Designing a minibinder against a bacterial DUF2336 domain-containing protein

The site on this bacterial DUF2336 domain-containing protein poses a mixed chemical problem. It offers a strand with backbone groups available for hydrogen bonding, beside helices whose oily side chains lie among charged ones. A binder has to cover the nonpolar surface without stranding polar groups away from water.

Target sequence: MAREVKRMFEKFGEFDSYEEINRAAVAQLAEGDIEAIYIIAEENGLDKEDAEDFCTGAIEELTTAELAAVGKLSLEAKKLELKDIMADWKDLIVEQCMDNRELALAVRKKGKRLEECMGRILKSAFERKEEVPKEIVKAAKLTPPLYMGIPGKAEIKKITEKYYLGDEK

Starting binder, 77 residues: SNNVGIPIVLQIGKILVIITVTDDKYTIRLAKASPDFSAEELLEIMMGPSPLSLDELSDNDRDFVESLAEAYLRARR

Predicted structure:
């Protein structure tokens, strides 16, 4: 009995979907455990105001596919101790999730990791770098060879979708 | 919206350079160039302490890298 109630709380951070978060929140509401609902929201990066609205019945579900994805990405960014630069990168992924529900669902799957997505984007920039013509390098008095790799937003979007929507971890 | 810190990857001679930008700052990381880096190695270079300092670049190479980083930061506006 006590261990089974604790297992429901122990599923925080291991939830595979926004539906599992919502089922846990409903179960806690049915038991009258309002404090647990606020903890579920906090531990999944959800807005405290949404937890309050759920507890009062103003909304029927604690979270959505999109908000749960944003919550996970925010928690991952904090765990990675992302600095200013990498936080902006995470925000690009957040923007995609708000416009693409299939991506948002995939972000929430257990085993998908923000740092893996970021590493794939860096790897792509490294592999797609191109040599600047030697005449330009010489005229600029730079040390040859010079290669430059700048991925565009469309390429980043494609890599993000390929990683999260694919079967690889 | 904005130009959200998309990295620029350069190789100048034997030095790999990774440039990232935020709202009002840029960051430059330097490492010895390699013919092949894994995603994990590149991420570690970008997120950890810079393996090499800007002093490893010639004056001209450093000026170029810093000017590019500044231009990239301004382009976010």
């Amino acid at each position: 009995m006590a261990r089974e109630v604790k297992r429901m709380f122990e599923k925080f951070g291991e939830f595979d979907s926004y539906e599992e978060i919502n089922r846990a929140a409903v179960a806690q509401l049915a038991e009258g455990d309002i404090e647990a609902i606020y903890i579920i929201a906090e531990e999944n990066g959800l807005d405290k105001e949404d937890a309050e609205d759920f507890c009062t019945g103003a909304i029927e579900e604690l979270t959505t596919a999109e908000l749960a994805a944003v919550g996970k990405l925010s928690l991952e960014a904090k765990k990675l101790e992302l600095k200013d630069i990498m936080a902006d990168w995470k925000d690009l992924i957040v923007e995609q999730c708000m416009d693409n529900r299939e991506l948002a669902l995939a972000v929430r799957k257990k085993g998908k990791r923000l740092e893996e997505c970021m590493g794939r984007i860096l790897k792509s920039a490294f592999e797609r770098k191109e040599e600047v013509p030697k005449e330009i390098v010489k005229a600029a008095k730079l040390t040859p060879p010079l290669y430059m790799g700048i991925p565009g937003k469309a390429e980043i979007k494609k890599i993000t979708e390929k990683y999260y929507l694919g079967d690889e971890k | 919206s904005n130009n959200v810190g998309i990295p620029i990857v350069l190789q100048i001679g034997k030095i790999l350079v990774i440039i990232t930008v935020t709202d009002d700052k840029y960051t430059i990381r330097l490492a010895k160039a390699s013919p092949d880096f894994s995603a994990e190695e590149l991420l570690e270079i970008m997120m950890g302490p810079s393996p090499l300092s800007l002093d490893e670049l010639s004056d001209n190479d450093r000026d170029f890298v810093e000017s590019l980083a500044e231009a990239y930061l301004r382009a976010r506006r």

All structures and outcomes here come from computation, and no affinity is measured. Each design is built on the running best and compared with it. Mutations are always in the binder, and residues numbered above 77 belong to the target.

All told, the S1T and Y72K variant is predicted to bind about as well as the starting binder. S1 only grazes target K153, and T1, Y72 and K72 have no lasting contact, so there is probably little to gain or lose. The start remains the running best.

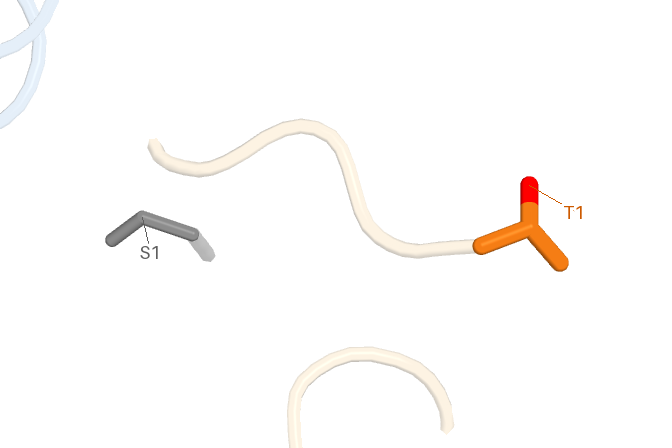
S1T, with no target residue near enough to draw; close-ups show old side chains in gray, new ones in orange and target residues in blue. These views use one predicted model apiece and draw its polar contacts as dashes; the text counts only contacts that most of the models share.

For V9Y, I12M and F37I, the predicted call is much reduced binding, with no reliable placement on the target. V9 and F37 normally lie against target F126, and I12 against T143 and L146. Tyrosine may be too large at position 9, though any of the three could be responsible.

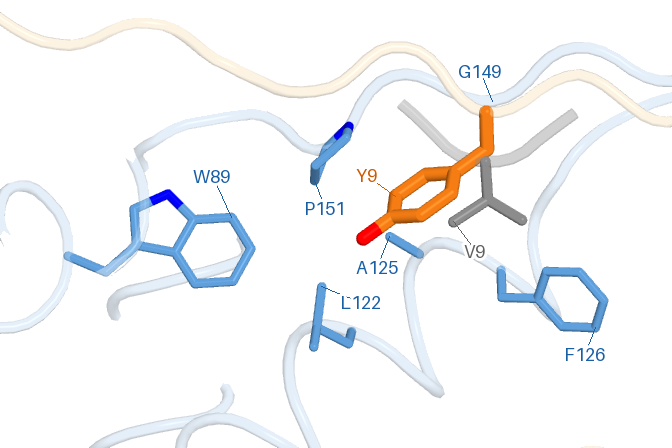
V9Y near target L122, A125, F126 and G149.

Introduced together, T27Y, F37V and L42E are a large predicted setback, leaving the bound arrangement uncertain. T27 ordinarily touches target I85, while F37 and L42 share F126. Shrinking the ring and putting a charge beside it plausibly spoils that nonpolar cluster.

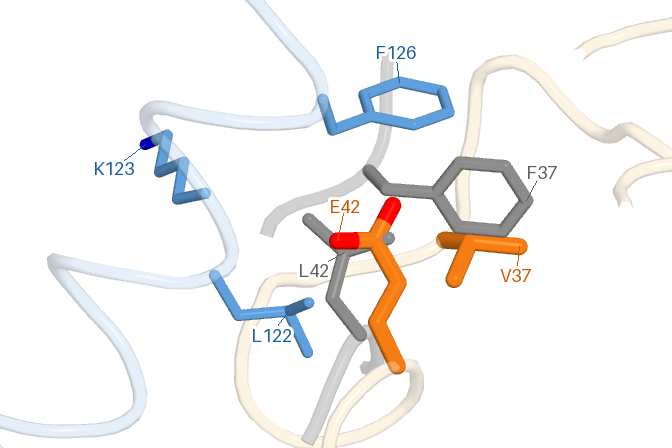
L42E and F37V near target L122, K123 and F126.

The binder carrying V9S, E40P and R76K falls far below the running best in predicted binding, and no dependable complex emerges. Serine offers little to target A125 and F126, which valine covers. Proline may disturb the first helix, and lysine may not reproduce R76's salt bridge to D88.

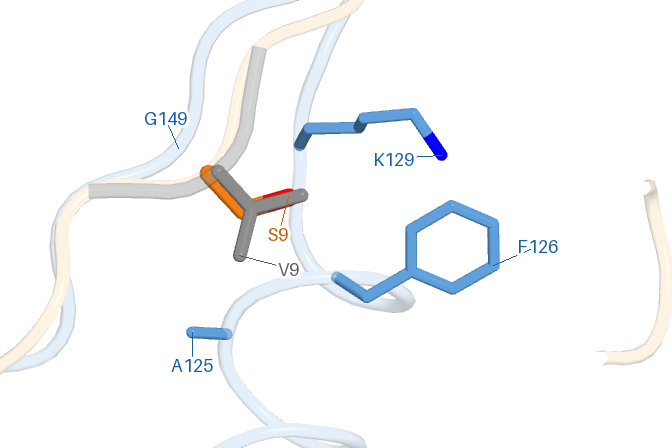
V9S near target A125, F126, K129 and G149.

The V9L and D61G variant is expected to bind more weakly. L9 keeps valine's packing and its backbone bond to target G149, but G61 gives up aspartate's hydrogen bonds to T143. That loss, perhaps with glycine loosening the second helix, is the likelier cause.

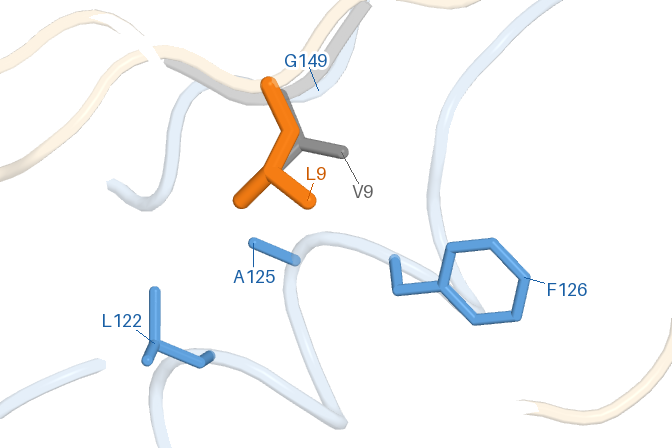
V9L near target L122, A125, F126 and G149.

With I8V and L16W, the prediction is reduced binding. Both positions keep their target partners, I150 and F126 respectively, yet binder F37 loses F126 and its backbone bond to K123. The bulky tryptophan may be crowding it out.

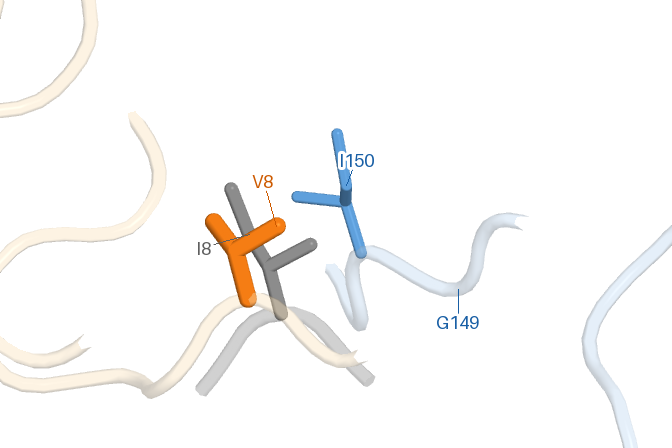
I8V near target G149 and I150.

Together, V4L, L43H and F64S are a severe setback for predicted binding, and the model cannot settle on a complex. V4 is marginal at the interface, but L43 rests on target E115 and L122, and F64 on L142 and L146. Polar replacements probably weaken both patches.

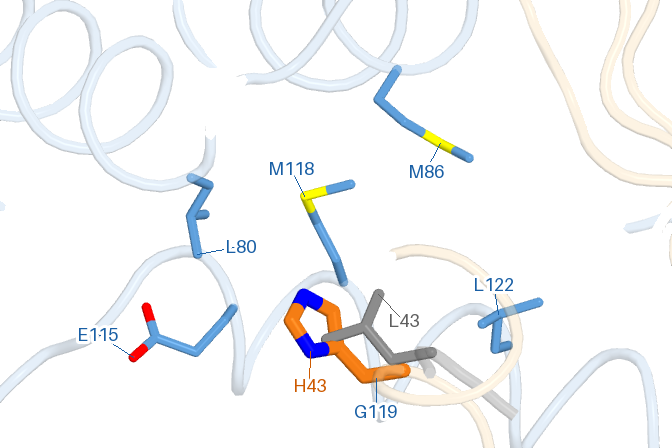
L43H near target M86, E115, M118 and L122.

Carrying V4F, A33F and A39G, the binder is predicted to outperform the running best. F4 lies against target L92 and K153, where valine only brushed the surface, and F33 reaches F126 and K129, which alanine did not. G39 largely lets go of G119. The added rings probably help by burying more surface, though neither is tested alone. This becomes the running best.

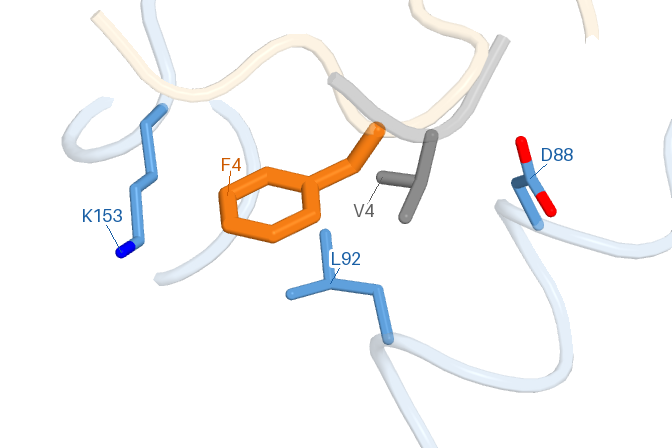
V4F near target D88, L92 and K153.

Overall, the I12F and L68S variant is modelled as binding much more weakly. F12 adds target L142 to its contact with L146, but neighboring G13 loses a backbone bond to T143, and S68 abandons M148. The ring may pry at the strand pairing while serine removes nonpolar support.

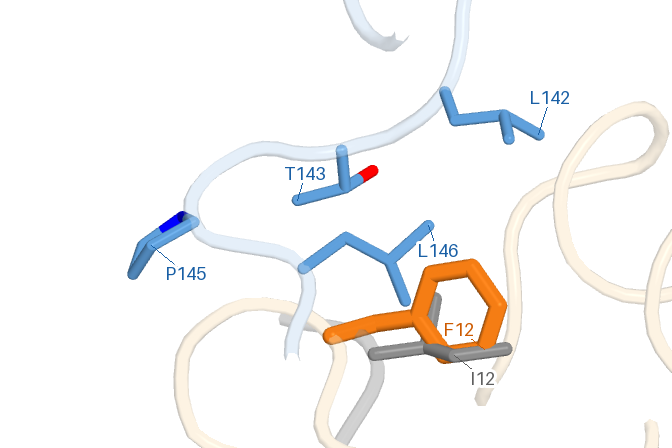
I12F near target L142, T143, P145 and L146.

The computed call on F4N, S34P and R76K is sharply reduced binding. N4 hydrogen-bonds to target D88 but leaves L92 and K153, K76 drops the salt bridge to D88, and P34 loses a faint touch on F126. The new hydrogen bond apparently cannot offset these losses.

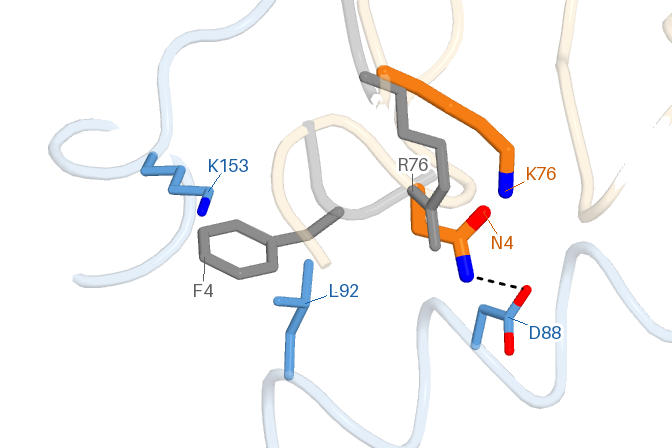
F4N and R76K near target D88, L92 and K153.

In this binder, F64S and R76L are a major predicted setback, yielding no trustworthy bound structure. They remove the ring lying on target L142 and L146 and the charge paired with D88. Both designs containing F64S fare this way, which suggests that position 64 needs nonpolar bulk.

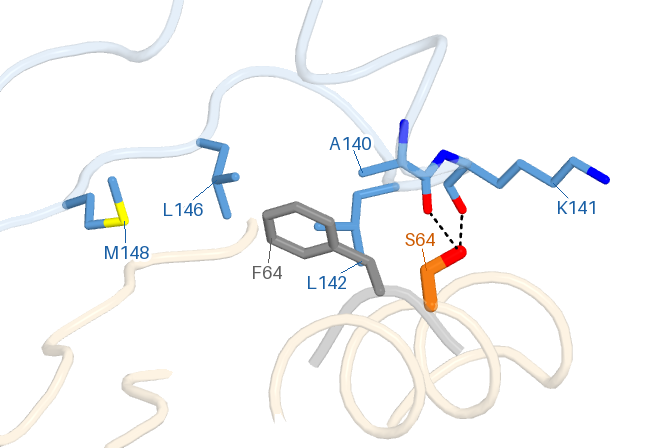
F64S near target L142, L146 and M148.

With F33L and M46W, the binder is expected to trail the running best. L33 keeps target F126 but loses K129. W46 retains L122 and trades M86 and W89 for I85, so a rigid ring may fit this recess less well than flexible methionine.

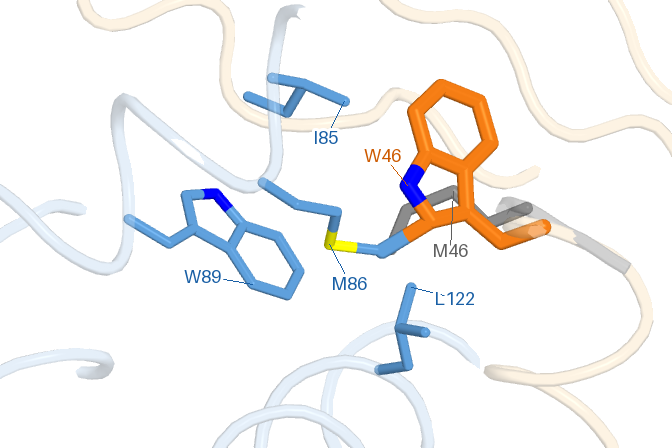
M46W near target I85, M86, W89 and L122.

All told, the P7L and I15K variant is predicted to bind much more strongly. L7 keeps proline's contacts with target W89 and L122 and adds P151. Binder F4 gains D88, W89 and I156, while I6 releases P151 and I156. Position 15 has no steady contact either way, so leucine filling the hydrophobic space is the likelier explanation, though it is not isolated. This is the new running best.

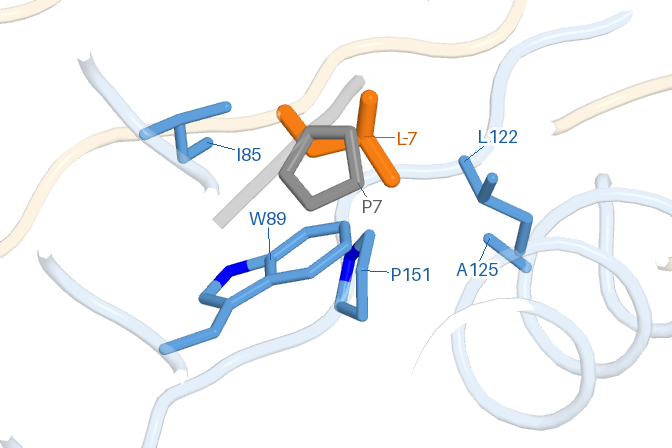
P7L near target W89, L122 and P151.

For F4L, S34D and G39A, the prediction is little change in binding. L4 keeps target D88, L92 and K153 but loses W89 and I156, A39 regains G119, and position 34 still just skims F126. Leucine may be hydrophobic enough here, or gains and losses may cancel. The running best stands.

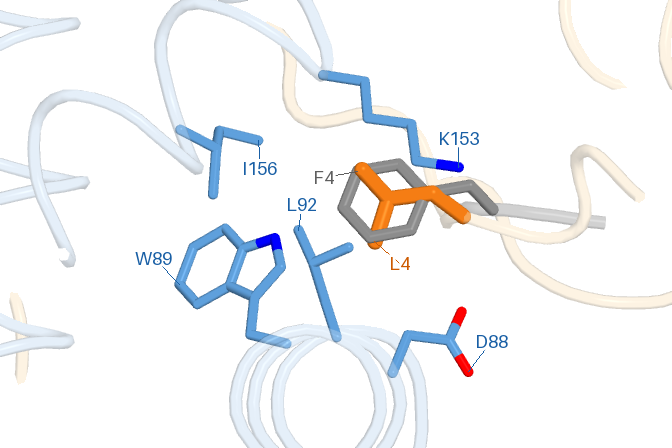
F4L near target D88, W89, L92, K153 and I156.

Introduced as a set, F37Y, L42I and L68F are a setback for predicted binding. Y37 and I42 keep their predecessors' partners, including target F126, and F68 sits more firmly on M148. The contacts do not explain the decline.

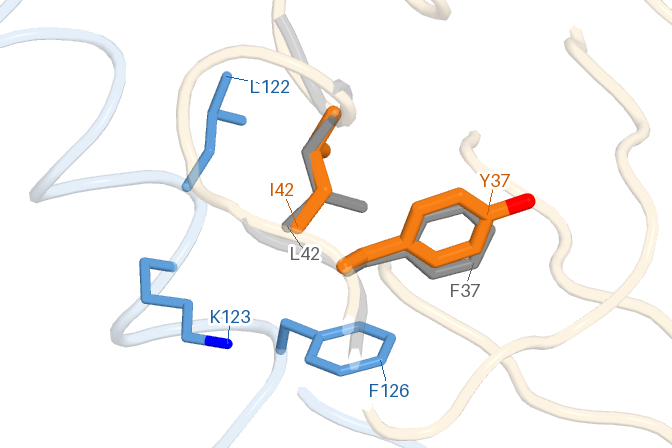
L42I and F37Y near target L122, K123 and F126.

The binder with N3Q, Q11D and L42Y is modelled as greatly underperforming the running best. Position 3 stays peripheral, D11 keeps target Y147 and adds K129, and Y42 adds K123. However, binder F33 loses F126 and K129, and L7 loses L122. Tyrosine's bulk may disrupt the packing, and aspartate generally suits strands poorly.

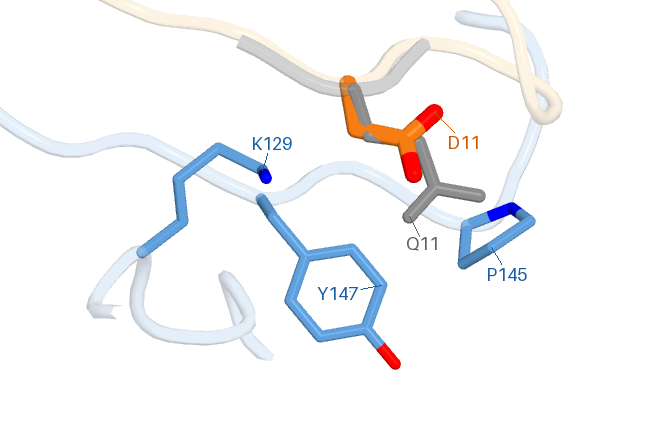
Q11D near target K129, P145 and Y147.

The N2G and L10M variant is expected to bind about the same and is not kept. Position 2 stays clear of the target. M10 adds L146 to leucine's contact with M148, while binder Y72 loses I150, perhaps an even exchange.

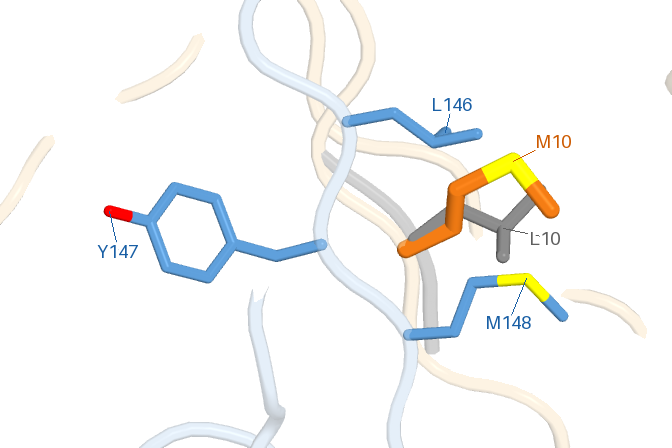
L10M near target L146, Y147 and M148.

With L10I and F64W, predicted binding is essentially unchanged. I10 loosens its hold on target M148, while W64 reaches it and keeps L142 and L146. The larger ring may make up for what isoleucine leaves uncovered. Neither mutation is carried forward.

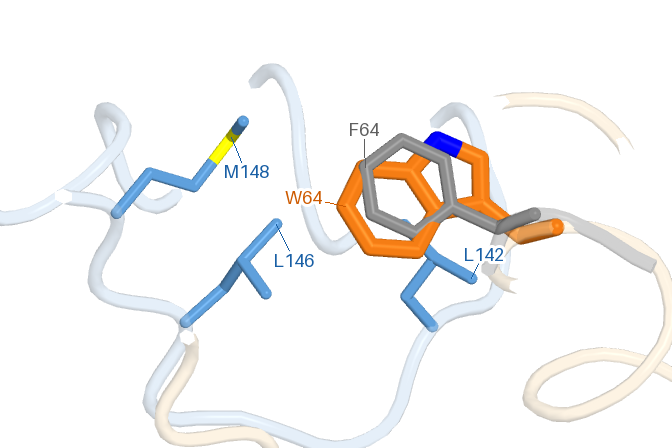
F64W near target L142, L146 and M148.

The best design overall combines V4F, A33F and A39G with P7L and I15K. It is predicted to bind far better than the start, with a confidently modelled interface.

Final sequence: SNNFGILIVLQIGKKLVIITVTDDKYTIRLAKFSPDFSGEELLEIMMGPSPLSLDELSDNDRDFVESLAEAYLRARR

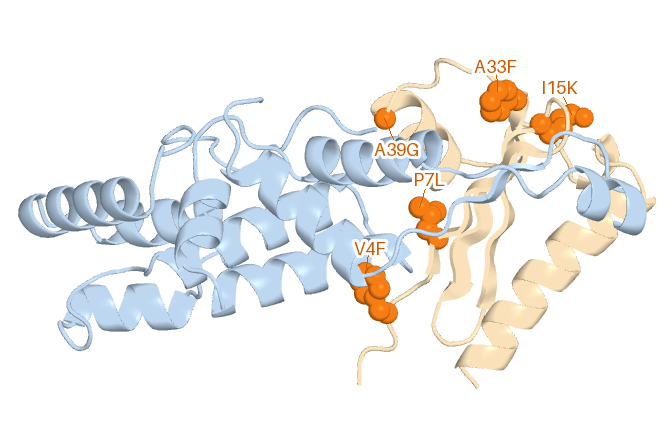
The final complex, with the target pale blue, the binder pale orange and side chains that differ from the start as orange spheres.

The predictions favor a binder that pairs a strand with the target and packs nonpolar side chains around it. Binder V9, Q11 and G13 supply backbone bonds to target G149, Y147, P145 and T143, with D61 also holding T143. Position 4 favors phenylalanine or leucine against L92, and position 7 leucine among W89, L122 and P151. Target F126 is best surrounded by V9, L16, F33, F37 and L42. Leucine at 43 and methionine at 46 suit M86 and L122, and a large aromatic at 64 suits L142 and L146.

The predictions disfavor polar or charged replacements in these patches, extra bulk at 9, 12, 16, 42 or 46, and loss of D61's hydrogen bonds. Designs replacing R76 also fare badly, although its salt bridge is absent from the final interface. Every design changes several residues at once, so these preferences for individual positions remain inferences.